Target, [ribosomal protein bS18]-alanine N-acetyltransferase from Gammaproteobacteria: MERPVPCHAACGGVRRLISPRPTPPVAIRDMQHDDLAMVSDIERRSYEFPWSHGVFRDCLLAGYQSIVLMRDNRVAGYGILSIAAGEAHILNLCIEPEFRSMGYGERLLDDMLARSRLASVREILLEVRPSNTMALALYRKKGFYQVAKRPAYYQSHEGREDAAVLAKKLVIDD

Starting minibinder: METLQEQYDRNAAEYEAVDAEFKAVAAVVDDGSGDDDGDRRQRLAVRLHYIMDKLMELSLAMQ

The predicted pose of the binder on its target:
């Protein structure tokens, strides 16, 4: 298991206590239509093959658990979670590049896990590029494990990349 | 009114049709021939996921 990404090391005593003031309050809430411009902009800047505005709109219309993490009245990250038939699927999880390595990805993931537990989900799944080592480290930290591979699933400028299929079992109450 | 079995059959047929389109678009994207095909592939993938969710819910309702 890969170690968590370390915080900026405090050098010279009290730098950690002074330099990062308490992080401004962050809030996670349901994604709304008015968020899609910001979400789409983050997506375009984050991925080589981004989802379009239309894809995000389709997710809202489908009724997926679509969430945003807000900081300073800005979207700092978002997630798309589907829940059906006792299963959940994380379809997208993304953090605005300037806000990465601040624990926001884990906070969004924890929110999606909590929503899944409230809906009595037995297992949560996702697909991720094997080359996305930071995402893999986060998912493994949160108890996901690889259950399959989908050959040549993702588009790449150098051809196709496999998808790692990860799963986490949640509490089964039967 | 449409029965649960009729709803299931309609959604299963839609899944097969959308999946065929998805595979055809995926083959074009694999040869590097356009960014519009990449977006269409992604929208089809979301649609396939939605239809599969519907099929799973209908299957449970019919138990």
């Amino acid at each position: 298991m890969e170690r968590p990404v370390p915080c900026h090391a405090a050098c010279g005593g009290v730098r950690r206590l002074i330099s990062p003031r308490p992080t401004p309050p962050v809030a996670i809430r349901d994604m709304q239509h008015d968020d899609l411009a910001m979400v789409s902009d983050i997506e375009r800047r984050s991925y080589e093959f981004p989802w379009s505005h239309g894809v995000f709109r389709d997710c809202l219309l489908a009724g997926y658990q679509s969430i945003v993490l807000m900081r300073d009245n800005r979207v700092a990250g978002y997630g798309i979670l589907s829940i059906a038939a006792g299963e959940a699927h994380i379809l997208n999880l993304c953090i605005e590049p300037e806000f990465r390595s601040m624990g926001y990805g884990e906070r969004l993931l924890d929110d999606m896990l909590a929503r899944s537990r409230l809906a009595s989900v037995r297992e949560i799944l996702l697909e991720v590029r094997p080359s996305n080592t930071m995402a893999l480290a986060l998912y493994r930290k949160k108890g996901f494990y690889q259950v399959a591979k989908r050959p040549a699933y993702y588009q790449s400028h150098e051809g196709r990349e496999d998808a790692a299929v990860l799963a986490k079992k949640l509490v089964i109450d039967d | 009114m449409e029965t649960l079995q009729e709803q299931y059959d309609r959604n299963a047929a839609e899944y097969e049709a959308v999946d065929a389109e998805f595979k055809a678009v995926a083959a074009v994207v694999d040869d590097g021939s356009g960014d519009d095909d990449g977006d269409r592939r992604q929208r089809l993938a979301v649609r396939l996921h939605y239809i599969m969710d519907k099929l799973m819910e209908l299957s449970l309702a019919m138990q």

All structures and binding outcomes here are computer predictions, not measurements.

## Mutant 1

Problem: What does H49I+Y50M, in the binder's second helix, do to the starting design?

Solution: The mutant ranks far lower. Binder H49 originally rests against target Y64, H89 and L91 and hydrogen bonds to S82, while binder Y50 lies against target A62 and Y64. With both rings replaced, the binder cannot be placed reliably. Losing histidine's shape and polarity may matter, but neither substitution is isolated.

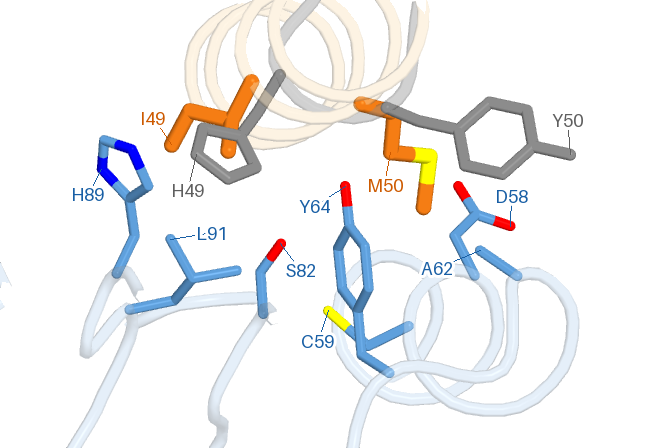
H49I+Y50M near target A62, Y64, S82, H89 and L91, with old side chains gray, new ones orange and target residues blue. Only one of the repeated predictions is pictured each time, with dashes for its possible hydrogen bonds; a bond that most other predictions lack is treated as absent in the text.

## Mutant 2

Problem: How does V46R+E57M, also in the second helix, fare?

Solution: It ranks far lower, with no dependable binding arrangement. In the starting design, binder V46 touches target C59, and binder E57 lies over target A84 and A85, hydrogen bonding to the A85 backbone. Arginine may be too bulky for valine's place, and methionine cannot reproduce glutamate's polar contacts.

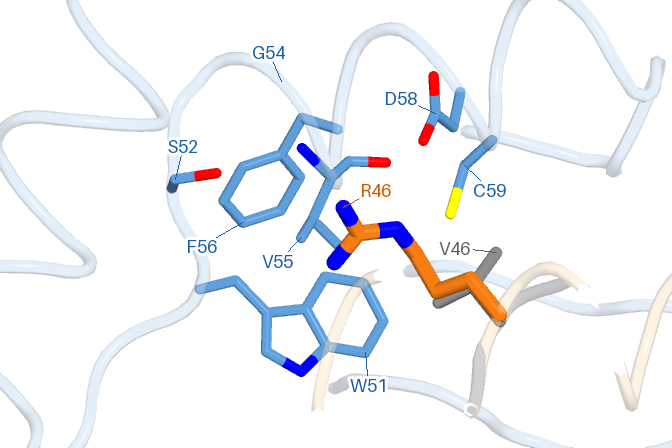
V46R laid onto the earlier design's pose, near target W51, V55, D58 and C59.

## Mutant 3

Problem: What follows from A26D in the first helix?

Solution: This mutant ranks far higher and becomes the working design. Alanine has no consistent target contact, whereas binder D26 forms a salt bridge and a backbone hydrogen bond with R160, in a target loop. Pairing a negative carboxylate with that positive arginine probably explains the gain.

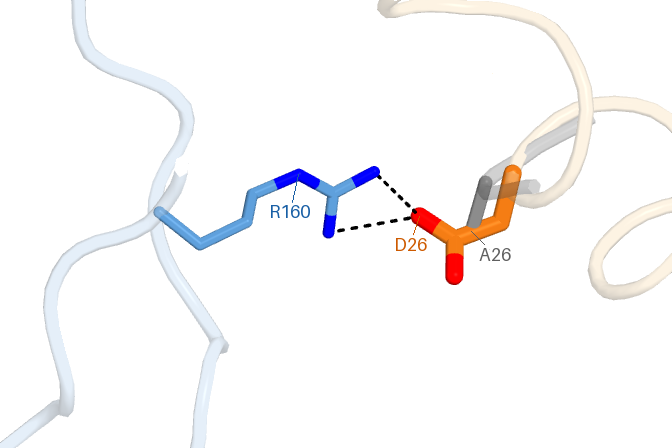
A26D beside target R160.

## Mutant 4

Problem: With D26 in place, where does D30L+E57V, in the binder's loop and second helix, rank?

Solution: Lower than the working design. Binder L30 still touches target R160 but lacks aspartate's salt bridge. Binder V57 only grazes target A84 and A85, and the hydrogen bond to the A85 backbone disappears. Each hydrophobic replacement removes a polar interaction, so either could be responsible.

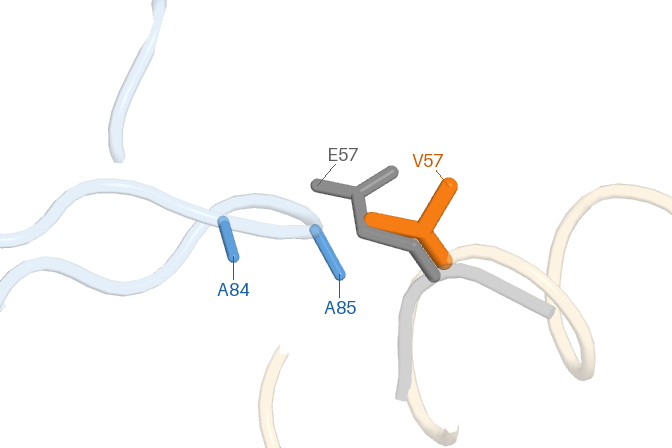
E57V beside target A84 and A85.

## Mutant 5

Problem: What happens with H49V+M52Q in the second helix?

Solution: The pair ranks far lower. Binder V49 keeps only target L91, losing Y64, H89 and the hydrogen bond to S82. Binder position 52 has no lasting contact before or after. New hydrogen bonds, from binder V46 to target Y64 and binder D53 to target S82, do not compensate. Valine seems a poor substitute for the larger, polar ring, though M52Q may contribute.

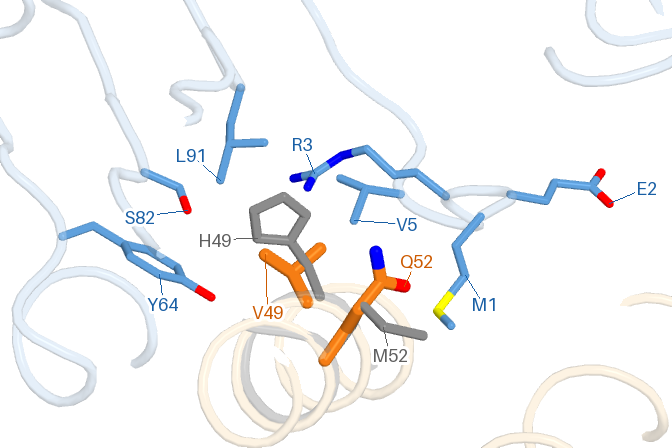
H49V+M52Q near target R3, V5, Y64, S82 and L91.

## Mutant 6

Problem: How does V29T+E57R, in the loop and second helix, compare?

Solution: It ranks far lower, and the binder's position becomes uncertain. In the working design, binder V29 leans on target Q155, and threonine makes that side chain more polar. E57R reverses the charge and adds length where glutamate bonds to the target A85 backbone. Either change could upset the fit.

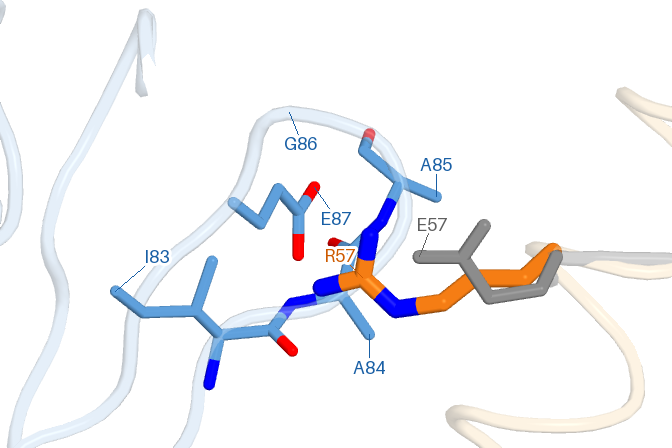
E57R laid onto the earlier design's pose, near target A84, A85 and E87.

## Mutant 7

Problem: What is the effect of D26N+V29M, in the first helix and loop?

Solution: A far lower rank results. Binder N26 merely brushes target R160, without the salt bridge or backbone hydrogen bond, while binder M29 preserves contact with target Q155. Asparagine is about the size of aspartate but neutral, so lost charge is the likelier cause, although the substitutions are not separated.

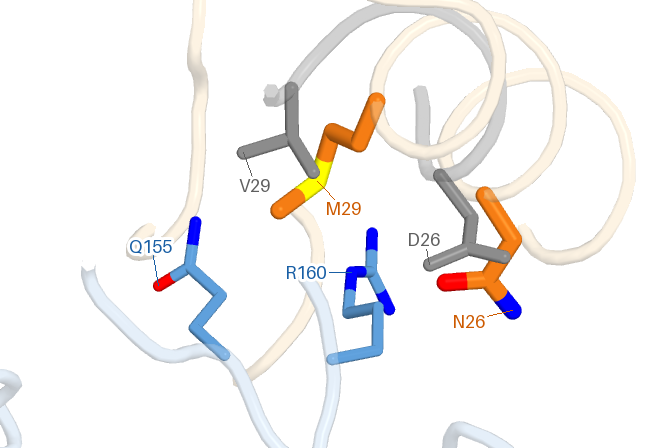
D26N+V29M beside target Q155 and R160.

## Mutant 8

Problem: Where does Q5R+A45P, one substitution in each helix, land?

Solution: It ranks far lower and yields no trustworthy complex. Neither original residue contacts the target consistently, so lost contacts offer no direct explanation. Proline lacks the backbone hydrogen that a helix needs, and may distort the helix carrying most of the interface.

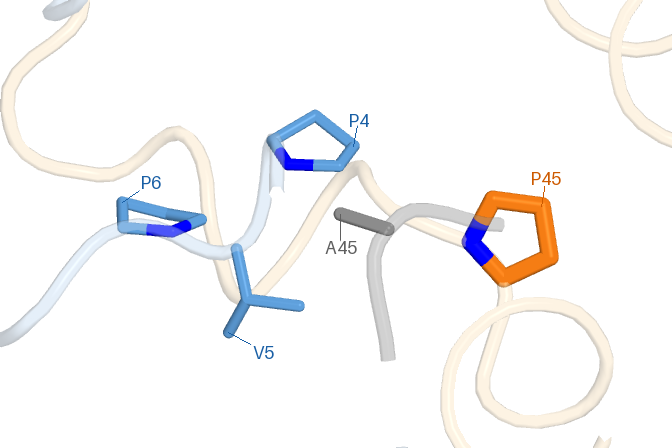
A45P laid onto the earlier design's pose, near target P4, V5 and P6.

## Mutant 9

Problem: What does D31P do in the binder's loop?

Solution: The mutant ranks lower. Binder P31 reaches target H157, whereas aspartate has no regular partner. Nearby, binder V29 gains a backbone hydrogen bond to target R160, but binder D30 loses its salt bridge to it. Proline appears to reshape the loop, at a net cost in this design.

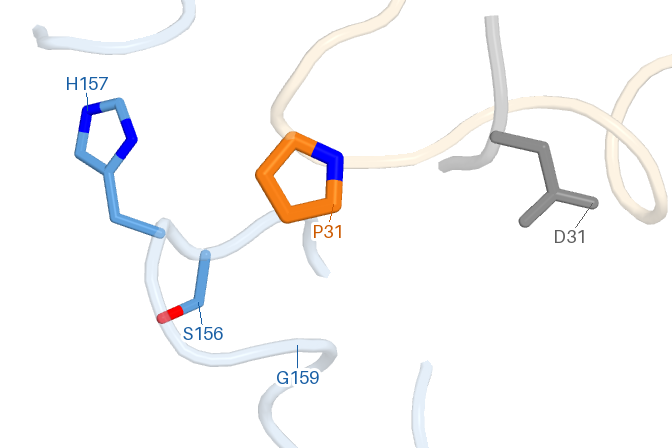
D31P near target S156, H157 and G159, with the old binder laid onto the new pose.

## Mutant 10

Problem: How does the working design respond to R43L+L60M in the second helix?

Solution: It ranks far lower, and no clear binding geometry emerges. Binder R43 ordinarily lies against target G54 and V55 and forms a salt bridge with D58, despite the positive target R57 nearby. Binder L60 touches target A85. Leucine at 43 cannot supply the salt bridge, a plausible cause, but L60M is not ruled out.

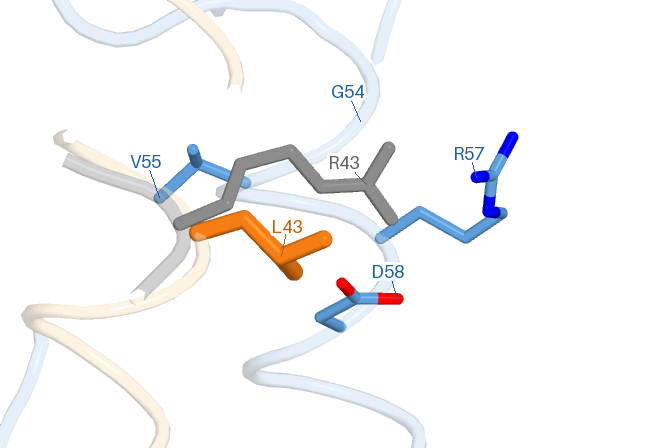
R43L beside target G54, V55, R57 and D58.

## Mutant 11

Problem: What comes of F22W+H49M, in the first and second helices?

Solution: Together they rank far lower. Binder W22 gains contact with target P4. Binder M49 keeps target H89 but trades Y64, L91 and the S82 hydrogen bond for R3 and V5. Binder D53 picks up target S82, and binder E57 loses target A84. Contacts near the target's N-terminus apparently cannot replace those of histidine.

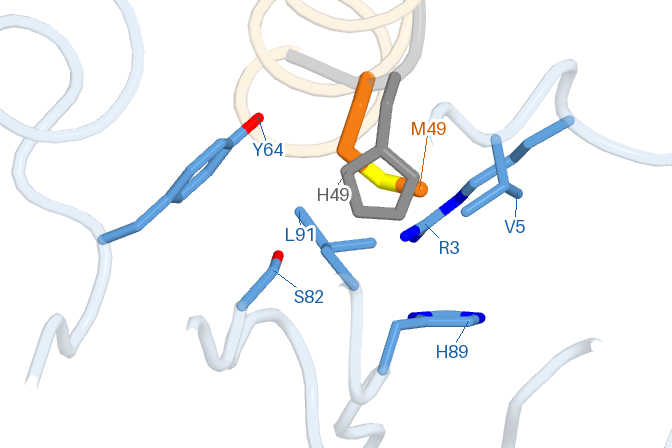
H49M among target R3, V5, Y64, S82, H89 and L91.

## Mutant 12

Problem: How does G38Q+Y50I, in the second helix, fare?

Solution: It ranks higher, and both substitutions join D26 in the working design. Glycine scarcely reaches target Q155, whereas binder Q38 hydrogen bonds to it and touches target F49. Binder I50 retains tyrosine's contacts with target A62 and Y64, including the backbone hydrogen bond, so a ring seems unnecessary. Binder D53 also gains a hydrogen bond to target Y64. Either substitution may supply the benefit.

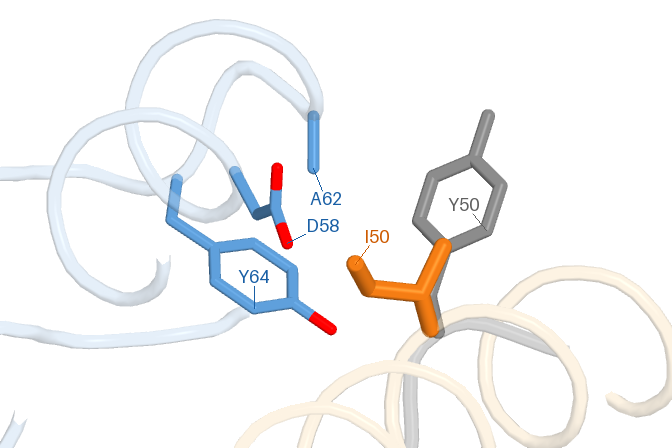
Y50I beside target D58, A62 and Y64.

## Mutant 13

Problem: What does R41H, early in the second helix, do?

Solution: The rank is about unchanged, so the working design stays. Histidine gives up a hydrogen bond to the target Y153 backbone and only skims Q155, but removes a positive charge near target R160. Binder V29 gains a backbone hydrogen bond to target R160, and binder D31 engages target F49 and H157. Meanwhile, binder D30 loses its salt bridge, and binder Q38 and E57 lose packing against target F49 and A85, respectively. These shifts may cancel out.

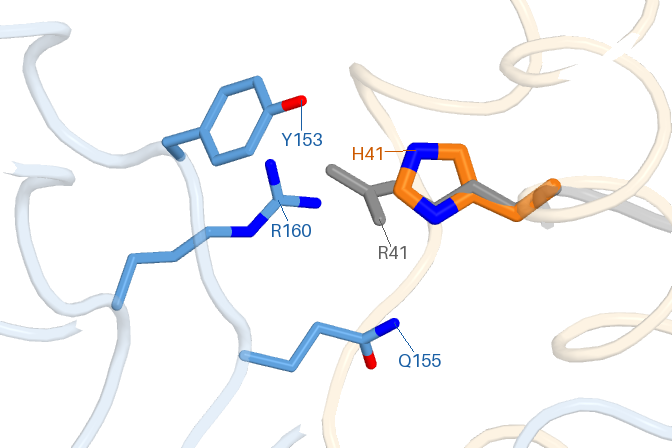
R41H near target Y153, Q155 and R160.

## Mutant 14

Problem: What about D37L, near the start of the second helix?

Solution: This mutant ranks roughly level and is not kept. Neither aspartate nor leucine makes a sustained target contact, which probably explains why such different side chains are tolerated.

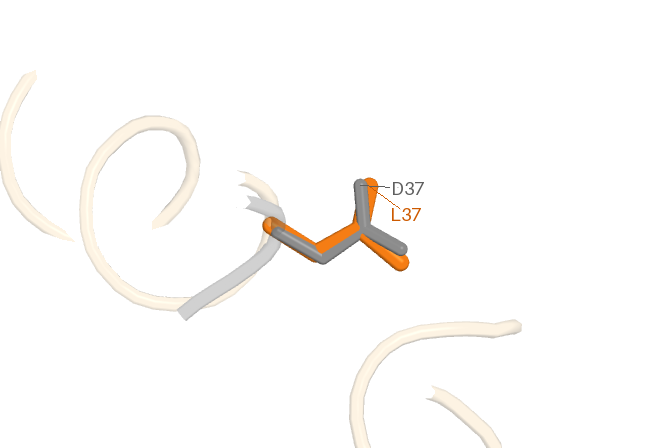
D37L, with no target residue close enough to be drawn.

## Mutant 15

Problem: What happens when D31P+R41H are combined?

Solution: The combination ranks higher and becomes the working design. Binder P31 now nestles against both target F49 and H157, while binder H41 again sheds the target Y153 bond and the repulsion from R160. Binder V29 gains its backbone hydrogen bond to target R160. Binder D30 loses its salt bridge, and binder Q38 and R43 lose contact with target F49 and V55, respectively.

R41H alone is neutral, and D31P ranks lower in the design preceding G38Q+Y50I. Proline's value therefore seems to depend on its surroundings, perhaps on whether they let it reach target F49.

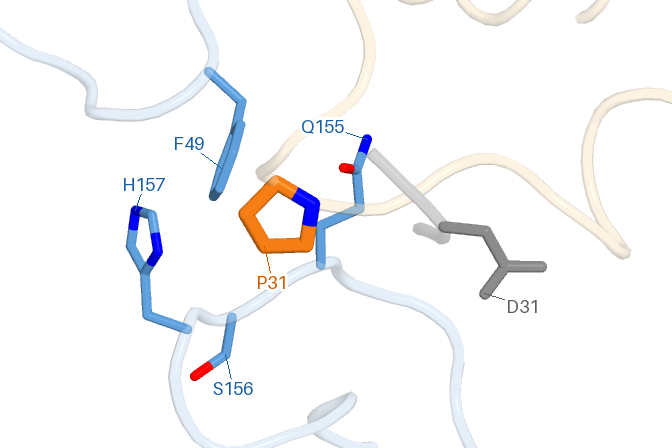
D31P near target F49, Q155, S156 and H157, with the old binder laid onto the new pose.

## Mutant 16

Problem: Where does D26H+I50L, one substitution in each helix, rank?

Solution: It ranks lower and is set aside. Binder H26 keeps the backbone hydrogen bond to target R160, but another hydrogen bond replaces the salt bridge. Binder L50 preserves isoleucine's contacts, yet binder D53 loses its hydrogen bond to target Y64. Either loss could account for the drop.

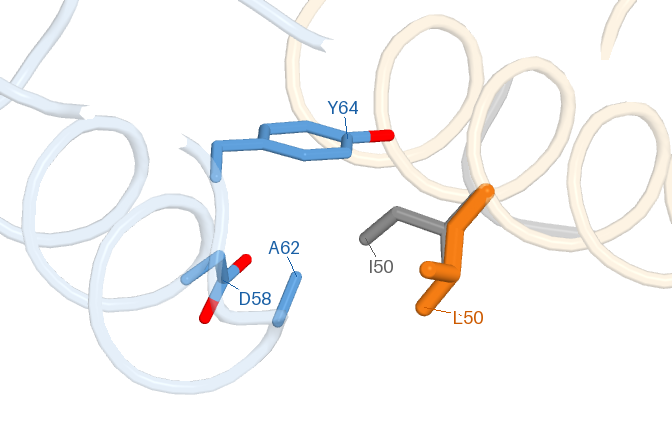
I50L beside target D58, A62 and Y64.

## What the target wants

The best design carries A26D+D31P+G38Q+R41H+Y50I and ranks far higher than the start, with a confidently predicted interface.

Final sequence: METLQEQYDRNAAEYEAVDAEFKAVDAVVDPGSGDDDQDRHQRLAVRLHIIMDKLMELSLAMQ

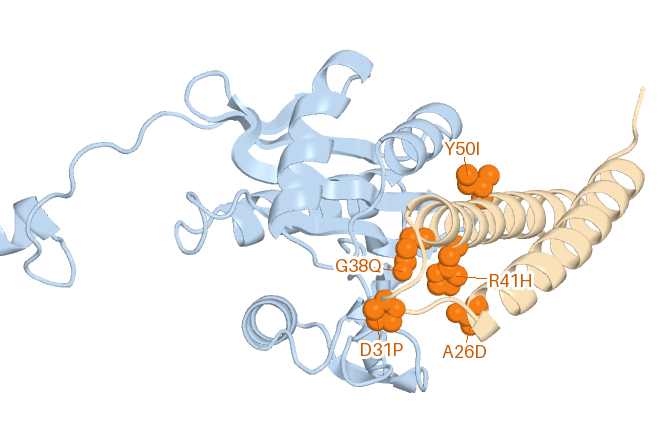
The final complex, with the target pale blue, the binder pale orange and side chains that differ from the start as orange spheres.

The predictions favor a negative side chain at binder position 26, facing target R160. Aspartate there gives the clearest single gain, and mutants carrying asparagine or histidine rank lower. In the binder's loop, they favor V29 against target Q155, and P31 against target F49 and H157 when accompanied by binder Q38, H41 and I50.

The second helix carries most of the interface. Its early residues are polar: binder Q38, D39 and Q42 hydrogen bond to target Q155, S52 and the F49 and P50 backbone, respectively, and binder R43 pairs with target D58. Further along, the predictions favor histidine at binder 49 among target Y64, S82, H89 and L91, and a hydrophobic isoleucine at binder 50 against target A62 and Y64. Binder D53 bonds to target Y64, while binder M56, E57 and L60 cover target A85, with glutamate bonding to its backbone.

The predictions disfavor hydrophobic replacements for binder H49 or R43, replacing binder E57, arginine at position 46 and proline within the second helix, although each of these cautions rests on paired substitutions.